# Substitutions in a minibinder against a VOC domain-containing protein

The target, a VOC domain-containing protein, has this sequence: MSKPLTIVKSLDHLVLTCASVPATISWYSRHLGMKAETFTPPSDPTIQRHALRFGTQKINLHQKGKEFEPKAKTALPGTADVCFLVEEQSKLEDIAQGFQKEGVEVLEGAKVVSRTGAHGQLRSIYVRDPDGNLVELSQYVD

The starting design is a 72-residue minibinder: LQRLSDGVLITAQDILESMKQEALKMMKKAKGNGKAMKRAKGHMQTHLDLKADFAKNHPDEVKRYRRMKAAQ

Predicted structure:
Amino acid sequence: MSKPLTIVKSLDHLVLTCASVPATISWYSRHLGMKAETFTPPSDPTIQRHALRFGTQKINLHQKGKEFEPKAKTALPGTADVCFLVEEQSKLEDIAQGFQKEGVEVLEGAKVVSRTGAHGQLRSIYVRDPDGNLVELSQYVD
Amino acid sequence: LQRLSDGVLITAQDILESMKQEALKMMKKAKGNGKAMKRAKGHMQTHLDLKADFAKNHPDEVKRYRRMKAAQ
């Protein structure tokens, strides 16, 4: 068997397609402390693009109907299912309660549930962002 | 988008206003430079497009913002 063509090092970023980029930025900044960024691609300096930064990673944002090419084949709002690790000092039960107070439904009966992550067992809560994307907020058990 | 205000949640309207002001600054700095002006106008167009899309999706929030701003 030949070797793979390459070995992937890490996930650098992903893209969310948004019904409203400003609404997405507001939601993630308010609730999850992500930092908004604008940037201009080298290929076209008239273009302004948007991202959310957190830790050492980012999520690029596309406005529905004005996506940048190339794009995902089915690039629609609400198609993402993402898991974010939250800081160790966070209390998931308090985060869930905070979402409920703001009128955001906490899924799975508003309970912290057990899931399997990339490195072991997670404790998780689930919410939906403004586009209906599934957002899991998690901490490793150990 | 430079800073979050302490104790104040950043709204989509705040973000739109910040985008507008940045594009206006770019236009002011681009005076007499055709390449820089084209870039600045592209950024202004991005703002206008996002503003229109937000207003389509959140018309009541736009009305509340206009009333609040007029009271200032």

All structures and binding outcomes described here are computed, not measured.

In the starting model, the binder's first helix lies against a target helix. Binder Ala12, Ile15 and Leu16 gather around target Pro22, and the backbone of binder Ile10 hydrogen-bonds to target Ser26. The binder's second helix runs from the target loop carrying Pro45, Thr46 and Gln48, past Gln63 and Lys66, to Ala23. Each trial is compared with the running best, initially the starting design.

## The two binder helices

As for D53G, the binder ends up with worse predicted binding. Asp53, in the second helix, rests against target Gln63, hydrogen-bonds to it and forms a salt bridge with target Lys66. The glycine variant cannot be placed reliably on the target, so its contacts are unknown. Glycine offers no side chain for packing and tends to loosen helices, either of which could account for the loss.

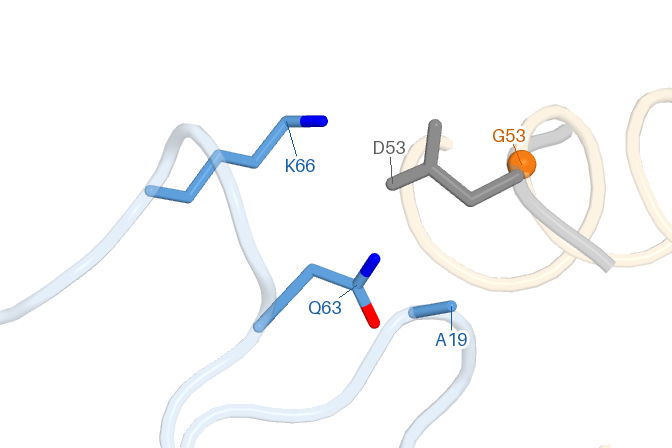
D53G is laid onto the earlier pose near target Ala19, Gln63 and Lys66, with the old side chain in gray, the new residue in orange and the target residues in blue. In every panel, a dashed line is a polar contact in that particular model; a bond that most other predictions lack is treated as absent in the text.

The predicted interaction between the target and the N57A variant benefits. Asn57, a turn further along the second helix, only grazes target Ala19, whereas alanine settles against it. A small nonpolar side chain plausibly suits the target's methyl group better than an amide does, and alanine also favors helical structure. N57A is carried forward.

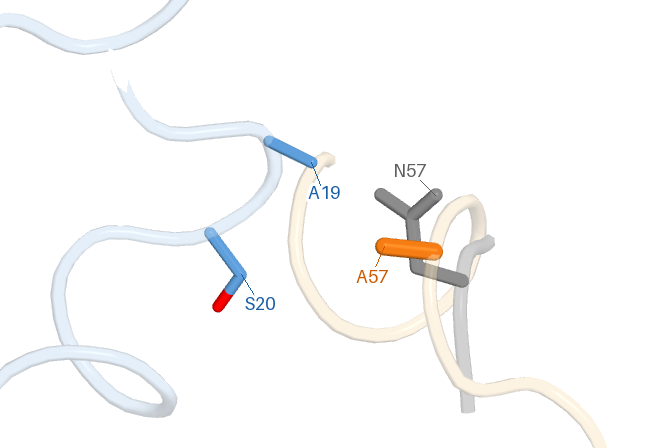
N57A is shown beside target Ala19 and Ser20.

Put simply, D6N is expected to leave this binder sticking to the target about as tightly as before. Asp6, in the first helix, makes only glancing contact with target Lys35, and asparagine has no consistent partner. The negative charge appears to matter little here, and the running best keeps Asp6.

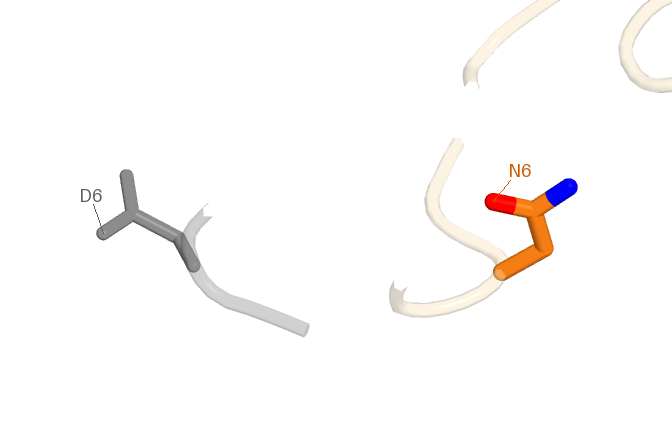
D6N is shown with the old binder laid onto the new pose and no target residue close enough to draw.

With A12L, the binder ends up binding far worse in the prediction. Ala12 sits in the first helix, directly against the ring of target Pro22, and the leucine variant yields no dependable bound arrangement. The likely cause is crowding, since a gap that fits a methyl group may not admit leucine without forcing the helices apart.

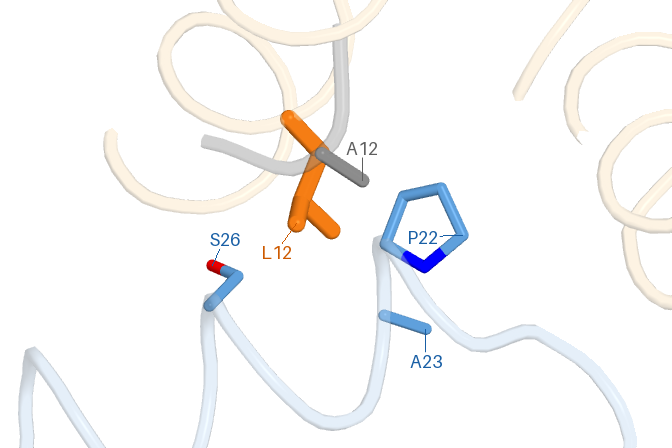
A12L is laid onto the earlier pose beside target Pro22, Ala23 and Ser26.

## The second helix at target Pro45 and Ala19 to Ala23

The modelled interaction between the target and the R39I variant benefits greatly. Both arginine and isoleucine lie against target Pro45, but a compact hydrophobic side chain may match the proline ring better than a long, charged one.

The binder also shifts, and its N-terminal loop gains contacts. Binder Leu1 meets target Ala19, while binder Gln2 lies against target Arg128 and forms a backbone-to-backbone hydrogen bond with target Pro130. In exchange, binder Ile10 loses its bond to target Ser26, and binder Ile15 and Asp49 no longer pack against target Pro22 and Lys66, respectively. Some of the gain may therefore arise far from the substitution. The running best now carries R39I/N57A.

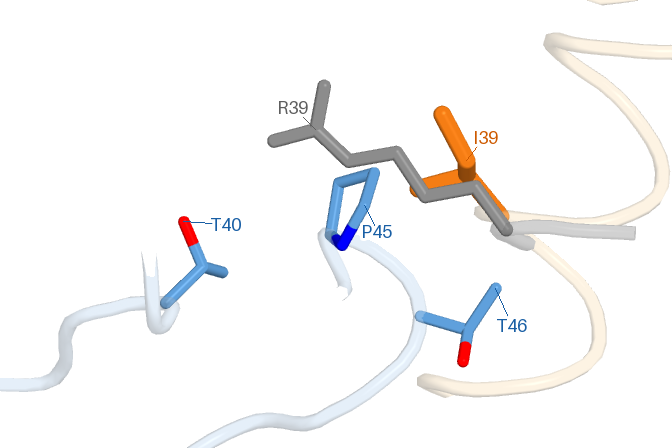
R39I is shown with target Thr40, Pro45 and Thr46.

Put simply, F54E is predicted to make this binder stick far less tightly. Phe54 covers target Ala23, whereas glutamate hydrogen-bonds to target Ser20. The new bond probably cannot repay the loss of aromatic packing and the cost of placing a charge beside a nonpolar surface. Elsewhere, binder Leu1 moves from target Ala19 to Thr38, and binder Gln2 loses its contact with target Arg128 and its bond to Pro130.

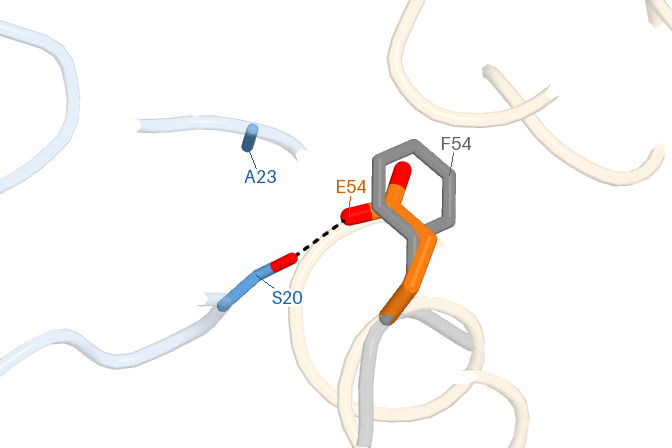
F54E is shown next to target Ser20 and Ala23.

As for A57R, computed binding ends up far worse. Arginine keeps the contact that alanine makes with target Ala19 and adds a hydrogen bond to that residue's backbone. However, the binder shifts, recovering the starting contacts of its Ile10, Ile15 and Asp49 while giving up those that Leu1 and Gln2 gain with R39I. Because binder Leu1 also uses target Ala19, a bulky residue at position 57 may compete with it for space.

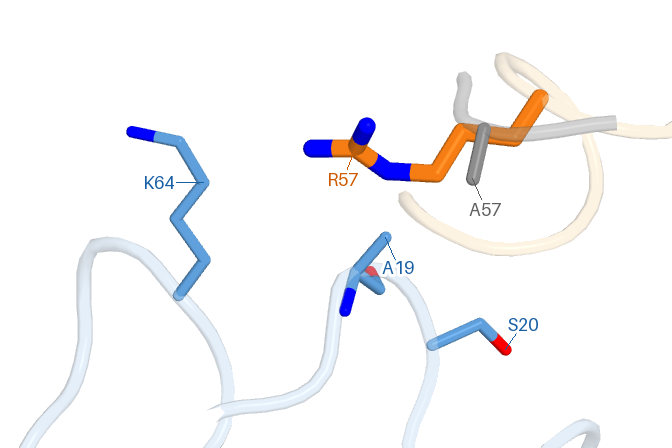
A57R is shown with target Ala19, Ser20 and Lys64.

The predicted interaction between the target and the I39F variant suffers. Phenylalanine rests on target Pro45 as isoleucine does, and binder Leu50 gains a contact with target His50. These contacts do not explain the decline, although the larger, flat ring may fit the loop less well.

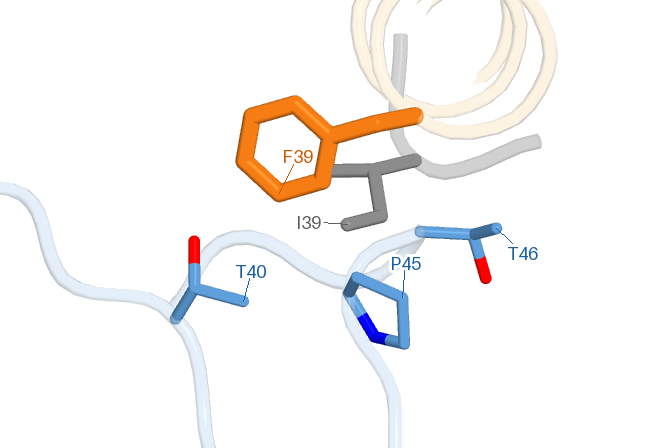
I39F is shown near target Thr40, Pro45 and Thr46.

In short, I39V makes the modelled binder hold the target far less tightly. Valine, one carbon smaller than isoleucine, still reaches target Pro45, but the binder repositions. Its Ile10, Ile15 and Met19 regain starting contacts, while its Leu1 leaves target Ala19 and its Gln2 loses the Arg128 contact and Pro130 bond. The variants at position 39 together suggest that hydrophobicity is not enough, and that size and shape help set the pose. Ile39 stays.

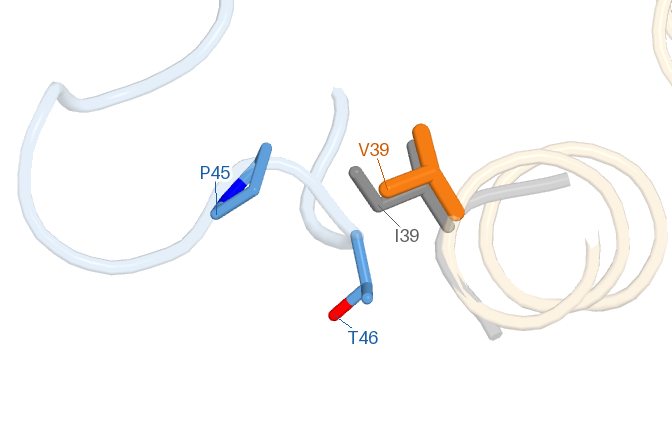
I39V is shown beside target Pro45 and Thr46.

## The N-terminal loop and the helical face

As for Q2R/D53Q, the binder ends up with weaker predicted binding. The pose shifts, and binder residue 2 leaves target Arg128 and Pro130 to hydrogen-bond through its backbone with target Thr38. Nearby, binder Leu4 loses target Pro130, and binder Ser5 loses its hydrogen bond to target Glu102. In the second helix, neutral Gln53 still touches target Gln63, but the salt bridge with target Lys66 passes to binder Asp49. Displacement of the loop is a plausible cause, though neither substitution can be blamed alone.

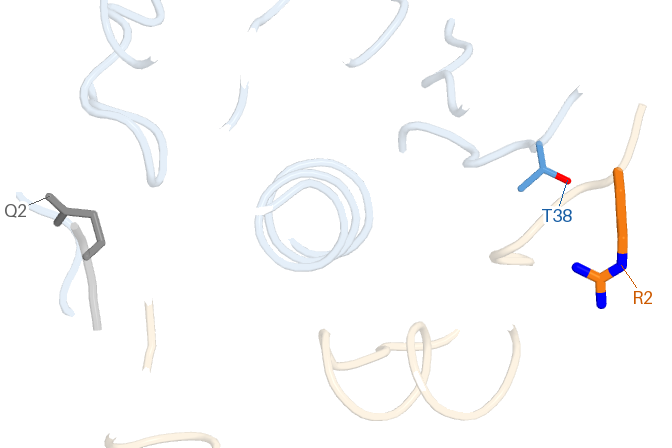
Q2R is shown near target Thr38, with the old binder laid onto the new pose.

The computed interaction between the target and the T46Y variant suffers. Binder Thr46, in the second helix, lies against target Gln48. Tyrosine keeps this contact and extends to target His50, adding both packing and a hydrogen bond. Binder Asp49 and Asp53 also gain contacts, but binder His43 loses its hydrogen bond to target Gln48, and binder Ala57 parts from target Ala19. The large ring may make its own contacts at the expense of the fit on either side.

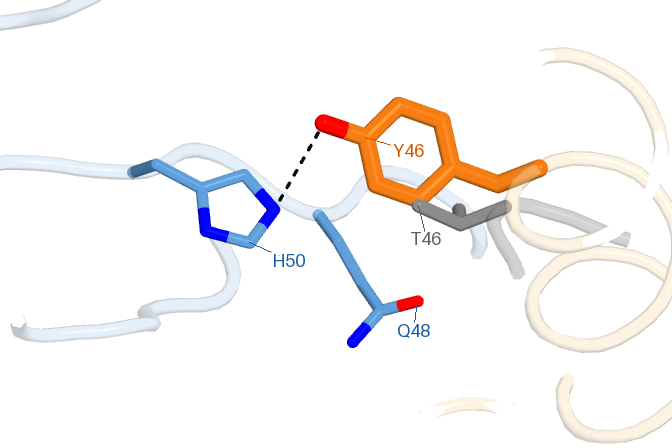
T46Y is shown with target Gln48 and His50.

Put simply, Q2R/V8G is expected to make this binder stick less tightly. Val8, in the first helix, nestles among target Ser26, Trp27 and His31, and its backbone hydrogen-bonds to Ser26. Glycine retains none of this, and Arg2 finds no lasting partner in place of target Arg128 and Pro130. Binder Leu1, Leu4 and Ser5 lose contacts too. Removing valine from a partly aromatic patch is probably costly, but this trial does not separate that effect from the effect of Q2R.

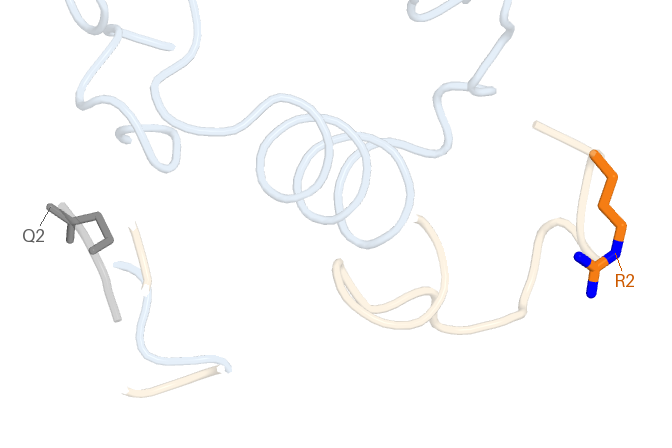
Q2R is shown with the old binder laid onto the new pose and no target residue within drawing distance.

With L4K, predicted binding ends up worse. Leu4, in the N-terminal loop, packs against target Ala23 and Pro130, both nonpolar, whereas lysine makes no persistent contact. Binder Leu1 and Gln2 also lose contacts, while the starting contacts of Ile10, Ile15 and Asp49 return. Leucine thus appears to anchor the loop in a way that a charged side chain, which prefers water, does not.

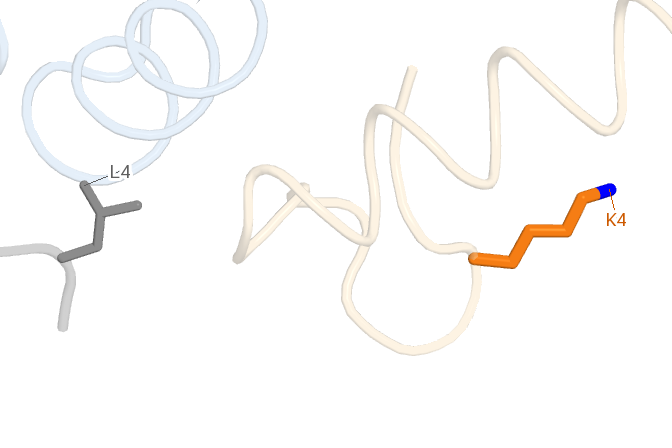
L4K is shown with the old binder overlaid on the new pose and no target residue near enough to include.

The modelled interaction between the target and the L16M/M19Q variant suffers greatly. In the first helix, Met16 lies against target Pro22 as leucine does. Met19 only brushes target Gln48 and His50, and the glutamine replacing it hydrogen-bonds to His50. Despite that bond and some added packing by binder Phe54 and His58, the contacts that Leu1 and Gln2 gain with R39I disappear. The local changes do not explain so large a decline, and the share of each substitution is unknown.

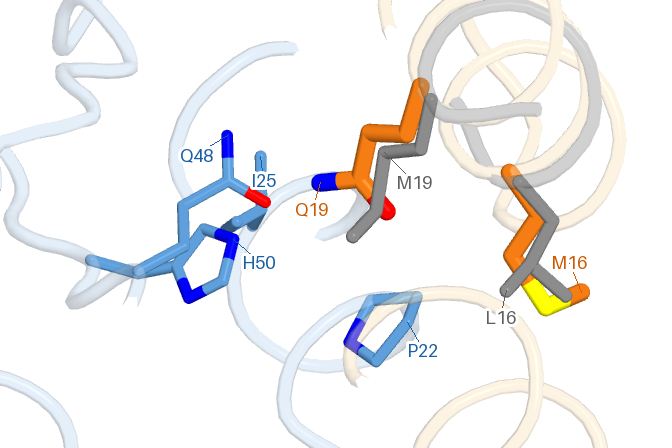
L16M/M19Q is shown with target Pro22, Ile25, Gln48 and His50.

In plain terms, L1F/S5V is predicted to make this binder stick far less tightly. In the running best, Leu1 touches target Ala19, and the small, polar Ser5 hydrogen-bonds to target Glu102. Neither replacement stays in contact with the target, and binder Gln2 comes away from target Arg128 and Pro130. Valine has no hydroxyl to offer a carboxylate, and phenylalanine may fit poorly beside Ala19, so either could release the loop.

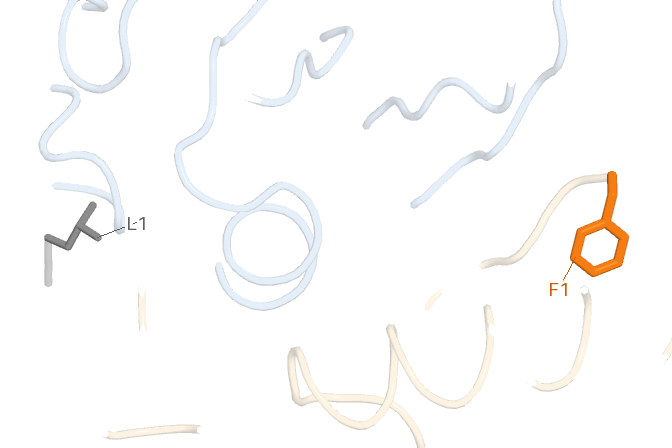
L1F is shown with the old binder laid onto the new pose and no target residue close enough to appear.

As for Q2N/D53A, the binder ends up with better predicted binding. Asn2 gives up glutamine's contact with target Arg128 but keeps the packing and backbone bond with target Pro130, and its shorter side chain adds a hydrogen bond to the backbone of target Asp129. Ala53 still rests against target Gln63, while binder Asp49 takes over the salt bridge with target Lys66. Binder Thr11 also gains packing against target Arg30.

The gain cannot be assigned to either substitution alone, but an acid at position 53 is evidently dispensable in this setting. Unlike glycine, alanine supplies a methyl group and favors a helix, which may be all that the position needs. Both substitutions are carried forward.

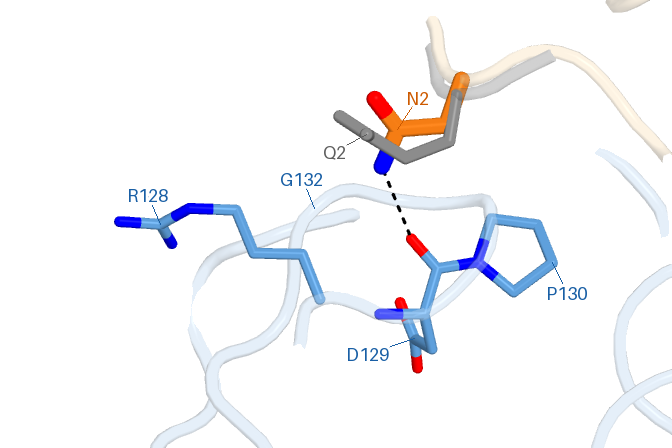
Q2N is shown with target Arg128, Asp129, Pro130 and Gly132.

## The interface as a whole

The best design overall carries Q2N/R39I/D53A/N57A. Its interface is modelled with confidence, and it is predicted to bind far better than the starting design.

Its sequence is: LNRLSDGVLITAQDILESMKQEALKMMKKAKGNGKAMKIAKGHMQTHLDLKAAFAKAHPDEVKRYRRMKAAQ

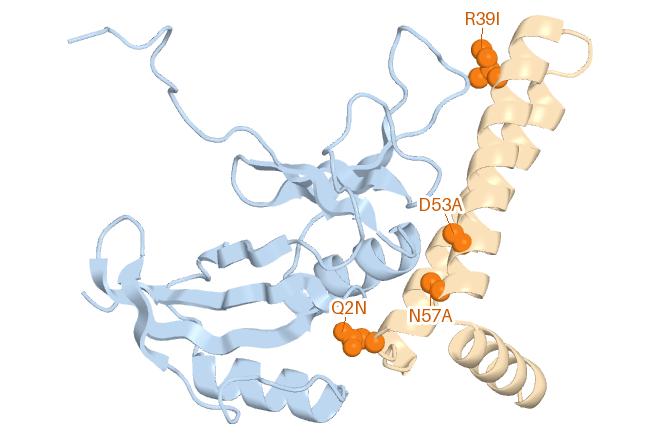
The final complex is shown with the target in pale blue, the binder in pale orange and the side chains that differ from the start as orange spheres.

In the binder's first helix, the predictions favor close nonpolar packing against the target helix. Val8 fits among target Ser26, Trp27 and His31, Ile15 meets target Ile25 and Ser26, and Leu16 and a small Ala12 lie against target Pro22. In the second helix, they favor isoleucine at position 39 against target Pro45, ahead of arginine, valine or phenylalanine. They also favor phenylalanine at 54 over target Ala23, and alanine at 57 against target Ala19. Alanine suffices at 53 in the presence of Asn2, while binder His43 and Asp49 provide polar links to target Gln48 and Lys66.

The predictions also favor an N-terminal loop held against the target, with asparagine at position 2 bonding to the backbone of target Asp129 and Pro130, hydrophobic Leu4 on target Ala23 and Pro130, and polar Ser5 at target Glu102. Every variant that loses the backbone bond to Pro130 has weaker predicted binding.

The changes they disfavor are bulk at binder positions 12, 46 and 57, charge at 4 and 54, and glycine at 53. Arginine at 2, glycine at 8, L16M/M19Q and L1F/S5V also fare poorly, although that evidence comes only from paired substitutions. An added hydrogen bond is not sufficient reason to keep a substitution, because several variants gain one, lose contacts elsewhere and are predicted to bind worse.